Nanobody changes against a Bacteroidota MaoC-like domain

The nanobody covers a patch of strands and adjoining loops on a MaoC-like domain-containing protein from Bacteroidota. This surface mixes hydrophobic side chains and threonines with acidic and basic residues.

Target sequence: MNTIQRPKIDDVFTFDFTFTEEEIQLYAKISGDCNPIHVSESYSKDTIFGRCIVHGYYSISIFSKVYGTLLYPEEHILISQNAKYLKPIFTGIEYTSIFTVKEIHPDKNRVLYKNEIFQKETGELKVTGEALLMNRKHYSW

Starting nanobody (VHH) sequence: QVQLVESGGGLVQAGGSLRLSCAASGSFSSTDRMGWYRQAPGKQRELVAAILSKSYLIYADSVKGRFTLSRDNAKNTVYLQMNSLKPEDTAVYYCNVQNEEDYWGQGTQVTVSS

Co-folded model of the target and the binder:
Amino acid sequence: MNTIQRPKIDDVFTFDFTFTEEEIQLYAKISGDCNPIHVSESYSKDTIFGRCIVHGYYSISIFSKVYGTLLYPEEHILISQNAKYLKPIFTGIEYTSIFTVKEIHPDKNRVLYKNEIFQKETGELKVTGEALLMNRKHYSW
Amino acid sequence: QVQLVESGGGLVQAGGSLRLSCAASGSFSSTDRMGWYRQAPGKQRELVAAILSKSYLIYADSVKGRFTLSRDNAKNTVYLQMNSLKPEDTAVYYCNVQNEEDYWGQGTQVTVSS
């Protein structure tokens, strides 16, 4: 990596992913959120969802993975994140996360991203939100 | 509140072309997901094509290479160019805008005769 890359308004980054049952069980243990809607198929079969659903907070952990390891990761600091959980996320289903540059604030070394999760096969929007990120290396012009 | 006005449907012979239009008005962003779904009698509504964000396009496998989705941001209008139409493309086509809310048009009938 020999040059410093910088974002532009409307730049789009994508990351495809699937959650596994093992990941959800681990998250339930670490977070303490062992609500049966997340971890018990026998319980969840009788709910409006018909199966276990991924924890809302865990579903957006994909944004942390992208910002911390893939998208300008060196010195990338999360300042704020909001999210609206529109439809359930399931294990074993392919999703596409999409990150769109909405605002660039070079005087504060910050970029505002729109971040979304879509079901890949149907295009259905599951989660939407915005995040403000700071990066003294990449968000400095 | 988003209002959607669809047009361009009709009757066409197999192998022909149609261009669907969806004019959007109200409060939405050019990065909001916009697209087309269709529903044939007795079938579930299915994806045809969508713009998930500014430049990320998806197409159903059954229409790849034949249909092209585009957007005119100045007119807030999304177009679906449908070429090489087949009888199995016969359906009601619905325009959709999705943000925090899910907005649908009334639908426009496309009928492809053999």
């Amino acid at each position: 990596m020999n040059t410093i890359q910088r974002p532009k308004i409307d730049d789009v980054f994508t990351f495809d992913f699937t959650f596994t049952e093992e990941e959800i069980q681990l998250y339930a243990k670490i977070s303490g959120d062992c609500n049966p809607i997340h971890v018990s198929e026998s319980y969840s079969k009788d709910t409006i969802f018909g199966r276990c659903i991924v924890h809302g907070y865990y579903s957006i952990s994909i944004f942390s993975k992208v910002y911390g390891t893939l998208l300008y990761p060196e010195e990338h600091i999360l300042i704020s994140q909001n999210a609206k959980y529109l439809k359930p996320i399931f294990t074993g289903i392919e999703y596409t996360s999409i990150f769109t540059v909405k605002e660039i604030h070079p005087d504060k070394n910050r970029v505002l991203y729109k971040n979304e999760i879509f079901q890949k096969e149907t295009g259905e929007l599951k989660v939407t939100g915005e995040a403000l990120l700071m990066n003294r290396k990449h968000y400095s012009w | 509140q988003v209002q959607l006005v669809e047009s361009g449907g009709g009757l066409v012979q197999a192998g022909g072309s149609l261009r669907l239009s969806c004019a959007a008005s109200g409060s939405f962003s050019s990065t909001d997901r916009m697209g087309w779904y269709r529903q044939a009698p007795g079938k579930q509504r299915e994806l045809v094509a969508a713009i998930l964000s500014k430049s990320y396009l998806i197409y159903a496998d059954s229409v790849k290479g034949r249909f092209t989705l585009s957007r005119d941001n100045a007119k807030n209008t999304v177009y679906l160019q449908m070429n090489s139409l087949k009888p199995e493309d016969t359906a009601v086509y619905y325009c959709n805008v999705q943000n925090e809310e899910d907005y649908w048009g009334q639908g426009t009938q496309v009928t492809v005769s053999s």

Residues are numbered sequentially along each chain, not by an antibody scheme. At the start, the binder's CDR1 meets target K102, K114, F118 and G123, and CDR2 lies across target D10, T14, T96, I98, T100 and F118. CDR3 reaches target K84, K87 and L125, while framework residues Y37 and L47 touch target T122.

All structures, and all judgments of whether a change helps, harms or preserves binding, are computed rather than measured. Each design is made from and compared with the parent sequence, meaning the best one so far.

Changing S to Y at position 29, in CDR1, gives a design that is predicted to bind more tightly. The serine only grazes target K102 and the tyrosine has no lasting contact, so any benefit is probably indirect. Nearby, binder R33 trades a hydrogen bond to target G123 for a salt bridge with E116, and binder Q98 picks up the G123 backbone. This design becomes the parent sequence.

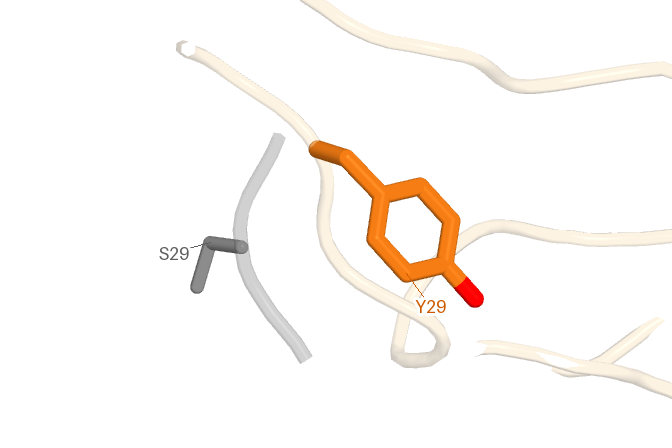
S to Y at position 29, with the old side chain in gray and the new in orange; target residues, blue in the close-ups, are too distant to be drawn here. In every panel, a dashed line is a polar contact in that particular model; a bond that most other predictions lack is treated as absent in the text.

With Y to T at position 56, in CDR2, predicted binding is weaker. The tyrosine rests on target T14 and I98, whereas threonine reaches only I98. The short side chain seems to cover too little of the strand surface.

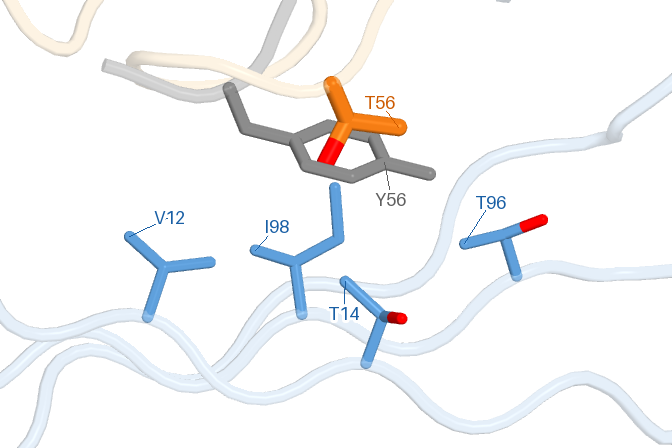
Y to T at position 56, with target V12, T14, T96 and I98.

A design with L to M at position 52, also in CDR2, is expected to be a weaker binder. Methionine keeps the leucine's contacts with target F118 and G123 but loses I98, and binder R33 loses its salt bridge. Branched leucine may fit between the two hydrophobic side chains better than a flexible, linear residue does.

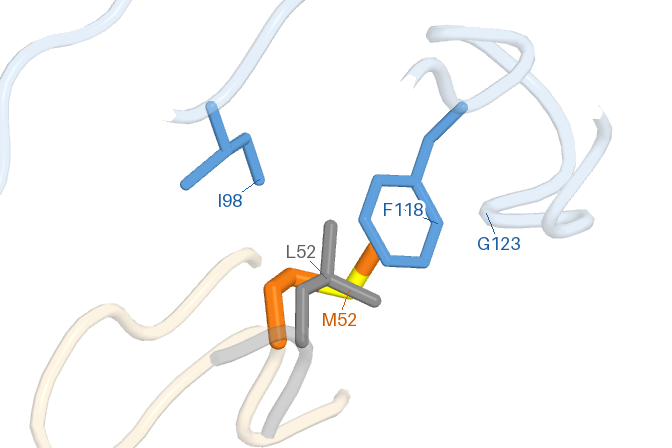
L to M at position 52, with target I98, F118 and G123.

Changing I to D at position 58, in CDR2, makes predicted binding much weaker. The isoleucine only brushes target G123, and the aspartate finds no stable partner. The binder shifts, gaining hydrogen bonds to the backbone of target D10 but losing the contact of its L47 with T122 and the R33 salt bridge. The isoleucine may help seat the binder in a way that a charged residue cannot.

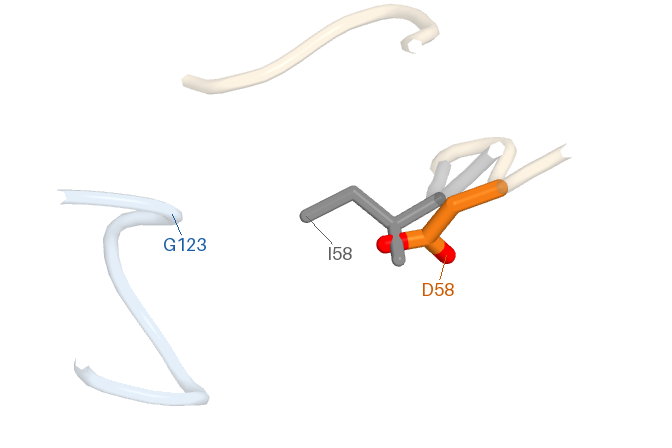
I to D at position 58, with target G123.

After D to E at position 102, in CDR3, the nanobody is predicted to bind more weakly. Both acids pair with target K87, and glutamate even avoids the like charge of target E124. However, binder R33 loses its salt bridge and binder Q98 its bond to target G123, so the extra length may disturb neighboring contacts.

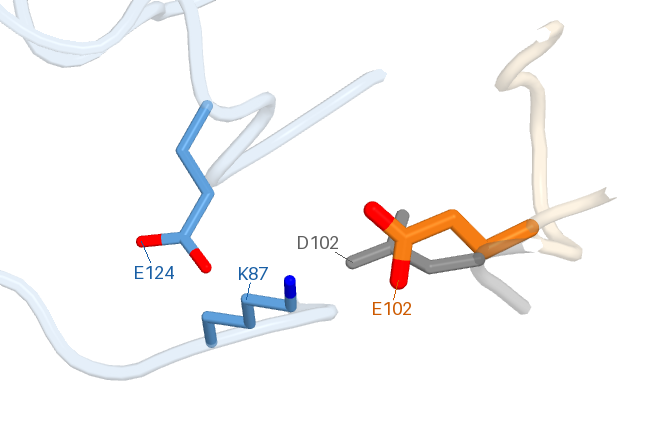
D to E at position 102, with target K87 and E124.

The design with Y to W at position 56 is expected to be a much weaker binder. It yields no reliable model of the complex, so its contacts cannot be read. The larger double ring may not fit where tyrosine lies on target T14 and I98.

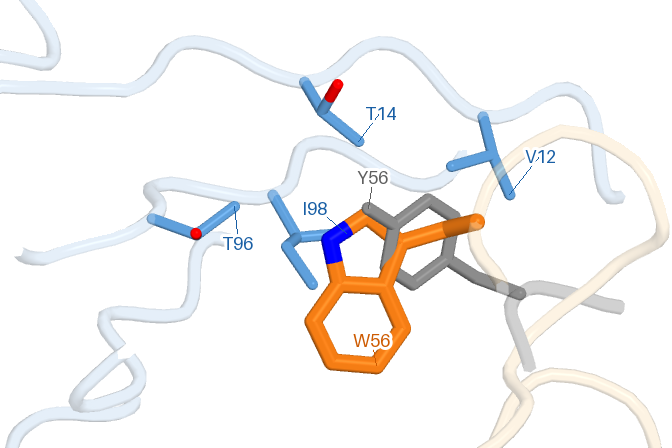
Y to W at position 56, with target V12, T14, T96 and I98.

For L to Y at position 52, predicted binding is much weaker. Tyrosine still touches target I98 and F118 but not G123. Binder S53 loses its hydrogen bond to target T100, and binder R33 its salt bridge. As with methionine, the likely problem is shape, here a bulky ring in a space suited to leucine.

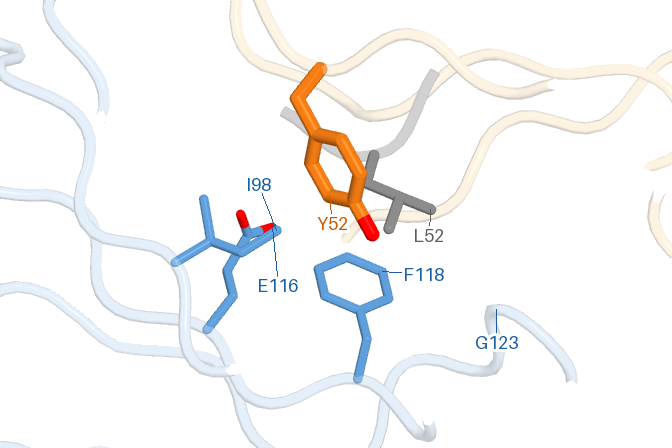
L to Y at position 52, with target I98, E116, F118 and G123.

Combining L to N at position 52, S to N at position 53 and Y to G at position 56 gives a design predicted to bind far more weakly. No dependable pose emerges. The changes remove two CDR2 side chains that cover target I98 and replace the serine bonded to target T100, but their separate effects are unknown.

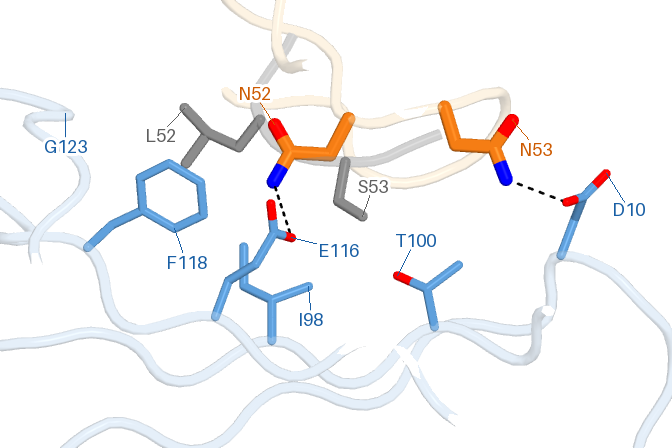
L to N at position 52 and S to N at position 53, with target D10, I98, T100, E116, F118 and G123.

With Y to L at position 56, the nanobody is expected to be a weaker binder. Like threonine, leucine keeps target I98 and loses T14, and binder L52 also slips off target G123. Hydrophobic character alone does not appear to replace the flat ring.

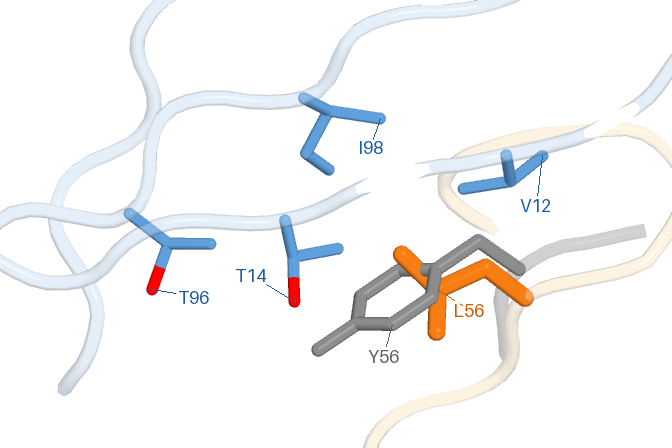
Y to L at position 56, with target V12, T14, T96 and I98.

Changing Q to L at position 98, in CDR3, leaves predicted binding much weaker. Glutamine hydrogen bonds to the backbone of target G123 and L125 and lies against E124 and L125. Leucine cannot make those side-chain bonds and scarcely reaches the loop, which suggests that this exposed backbone needs a polar partner.

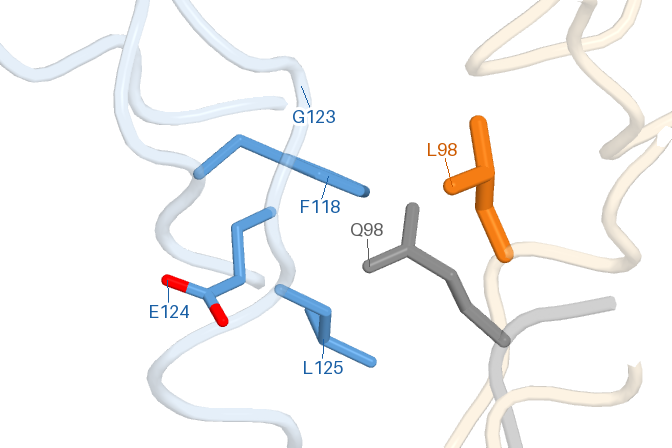
Q to L at position 98, with target F118, G123, E124 and L125.

A design with Y to M at position 56 is predicted to bind more weakly. Methionine touches both target T14 and I98, as tyrosine does, so the contacts do not explain the result. Taken together, the variants here suggest a preference for tyrosine's particular size and shape.

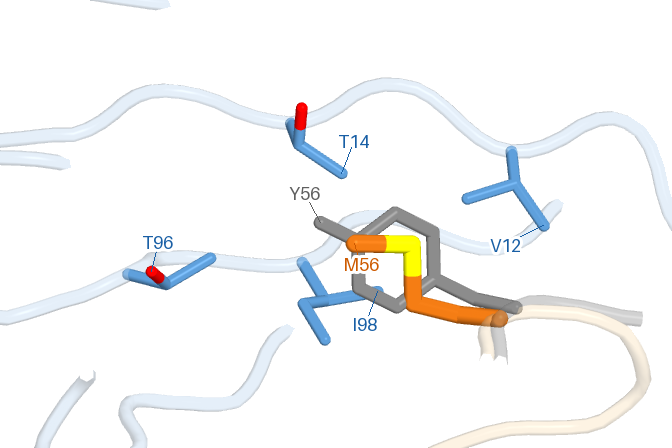
Y to M at position 56, with target V12, T14, T96 and I98.

Following Q to E at position 98, predicted binding is much weaker. Glutamate keeps the hydrogen bond to target L125 and adds a salt bridge with K87, but loses the bond to G123. Unlike an amide, a carboxylate cannot donate a hydrogen bond, and it brings negative charge close to target E124. Either may outweigh the new salt bridge.

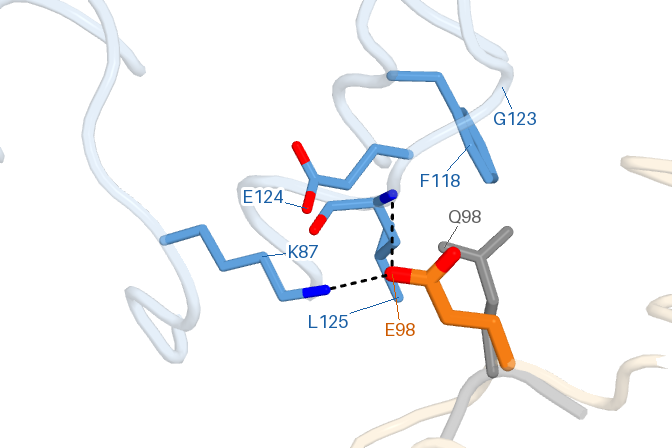
Q to E at position 98, with target K87, F118, G123, E124 and L125.

The combination of R to Y at position 33, S to T at position 53 and Q to Y at position 98 is expected to be a far weaker binder. The complex cannot be modelled with confidence. The replaced residues make polar contacts with target E116, T100 and the G123 to L125 backbone, respectively, and no single change can be blamed.

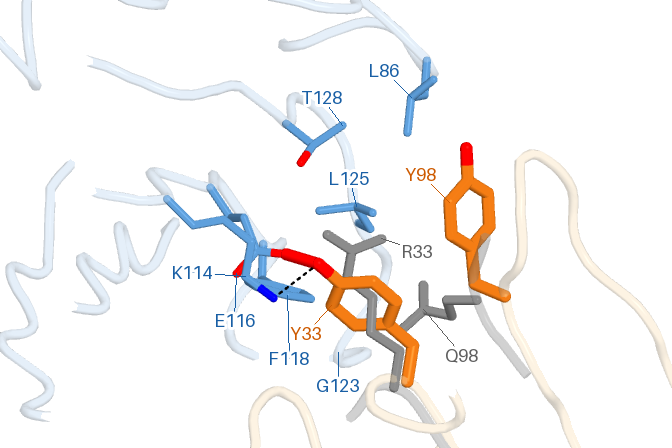
R to Y at position 33 and Q to Y at position 98, with target L86, K114, E116, F118, G123, L125 and T128.

With S to W at position 53, the design is predicted to bind much more weakly. The small serine hydrogen bonds to target T100, while the tryptophan version has no trustworthy pose. There is probably little room here, which would also fit the combined designs carrying asparagine or threonine.

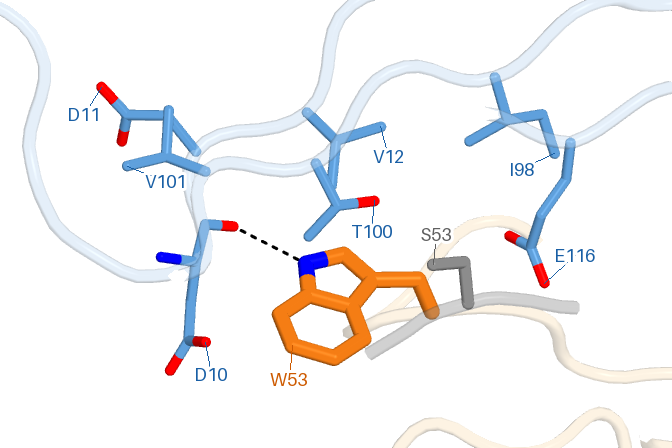
S to W at position 53, with target D10, D11, V12, I98, T100, V101 and E116.

Changing S to P at position 55, in CDR2, makes predicted binding much weaker. Both residues only skim target D10 and V12, but binder K54 no longer rests against D10, nor binder Q98 against target L125. Proline restricts the backbone and lacks an amide hydrogen, so it may distort this part of the loop.

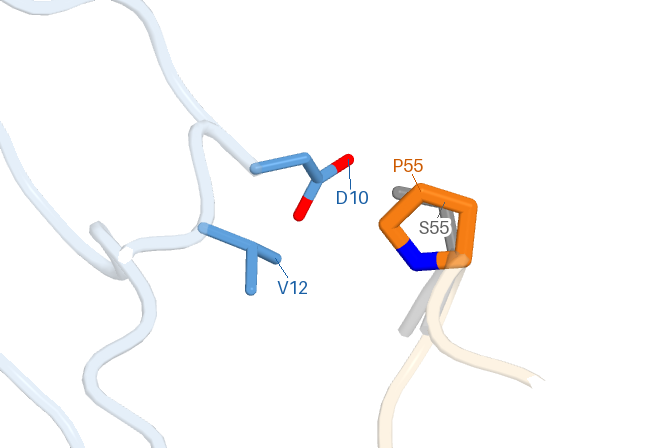
S to P at position 55, with target D10 and V12.

The design with E to L at position 100, in CDR3, is expected to be a much weaker binder. Glutamate lies along target K84 and forms a salt bridge with it. Leucine touches K84 and also L86, but the added hydrophobic contact apparently cannot replace the charge pair.

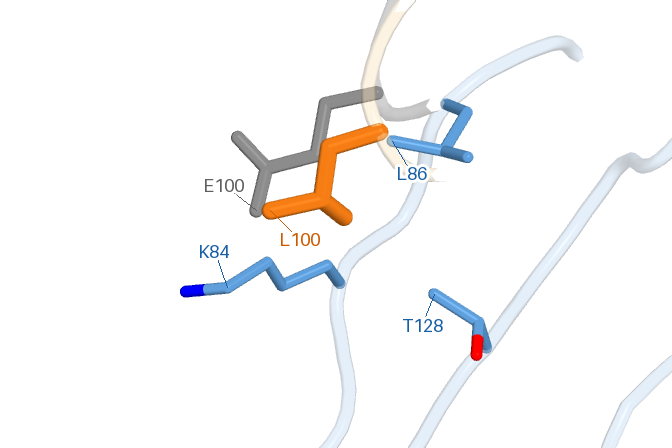
E to L at position 100, with target K84, L86 and T128.

After K to P at position 54, in CDR2, predicted binding is stronger. Proline keeps the lysine's packing against target D10 and T100, giving up a salt bridge with D10 but also removing a positive charge near target K102. Binder S55 now bonds to the D10 backbone and touches V12, although binder S53 loses its bond to T100. Less repulsion and a stiffer turn may both contribute. This design becomes the parent sequence.

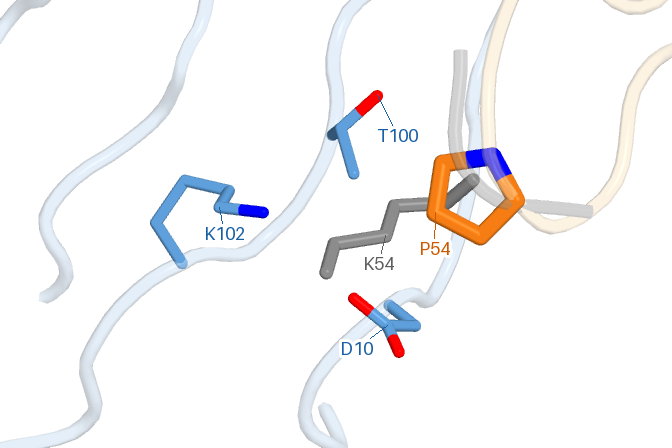
K to P at position 54, with target D10, T100 and K102.

Together, F to V at position 28, R to S at position 33 and S to R at position 55 give a design predicted to bind more tightly. Neither residue at 28 holds a target contact. Serine at 33 touches target F118 and gives up the salt bridge with E116, but no longer puts a positive charge beside target K114, which now bonds to binder T31 and D32. Arginine at 55 exchanges the serine's contacts for packing on target D10 and a salt bridge with D11. Better charge matching is a plausible cause, though no change is isolated. All three are kept.

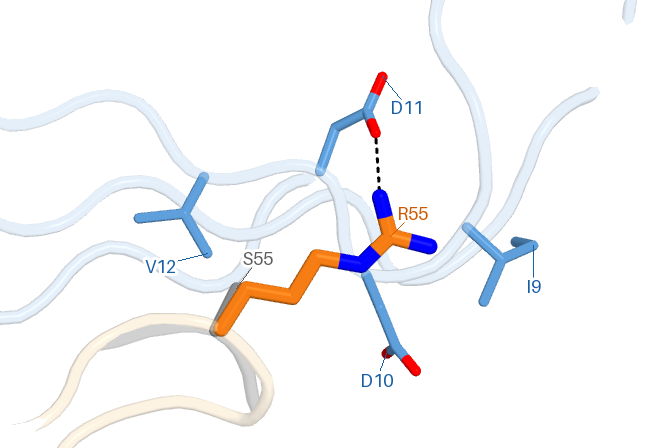
S to R at position 55, with target I9, D10, D11 and V12.

That design is the best overall, carrying V28, Y29, S33, P54 and R55. It is expected to be a much stronger binder than the starting nanobody, and its interface is modelled with confidence.

Final sequence: QVQLVESGGGLVQAGGSLRLSCAASGSVYSTDSMGWYRQAPGKQRELVAAILSPRYLIYADSVKGRFTLSRDNAKNTVYLQMNSLKPEDTAVYYCNVQNEEDYWGQGTQVTVSS

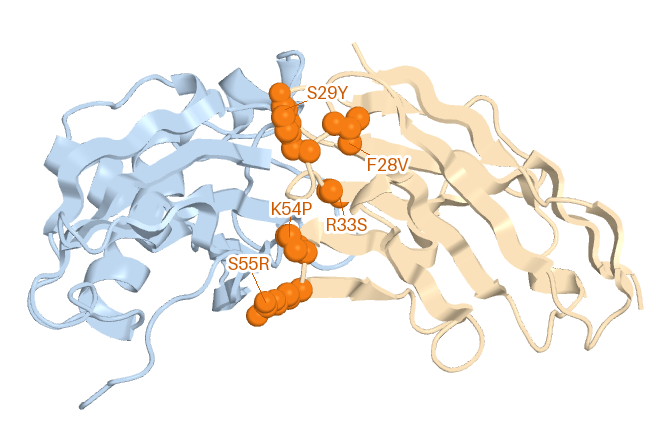
The final complex, with the target in pale blue, the binder in pale orange and side chains that differ from the start as orange spheres.

Against this target, the predictions favor a closely fitted CDR2: leucine at 52 on target I98 and F118, a small serine at 53 by target T100, tyrosine at 56 across target T14, T96 and I98, and isoleucine kept at 58. In CDR3 they favor a neutral amide at 98 for the target's G123 to L125 backbone, glutamate at 100 for target K84 and the shorter aspartate at 102 for target K87. Binder Y37 and L47 hold target T122 but are never varied.

The predictions also favor tyrosine at 29 and proline at 54. As part of a combination, they favor serine at 33, with binder T31 and D32 engaging target K114, and arginine at 55 facing target D11. They argue against larger rings at 52, 53 or 56, proline at 55, an acid at 58 or 98, and leucine in place of the polar residues at 98 and 100.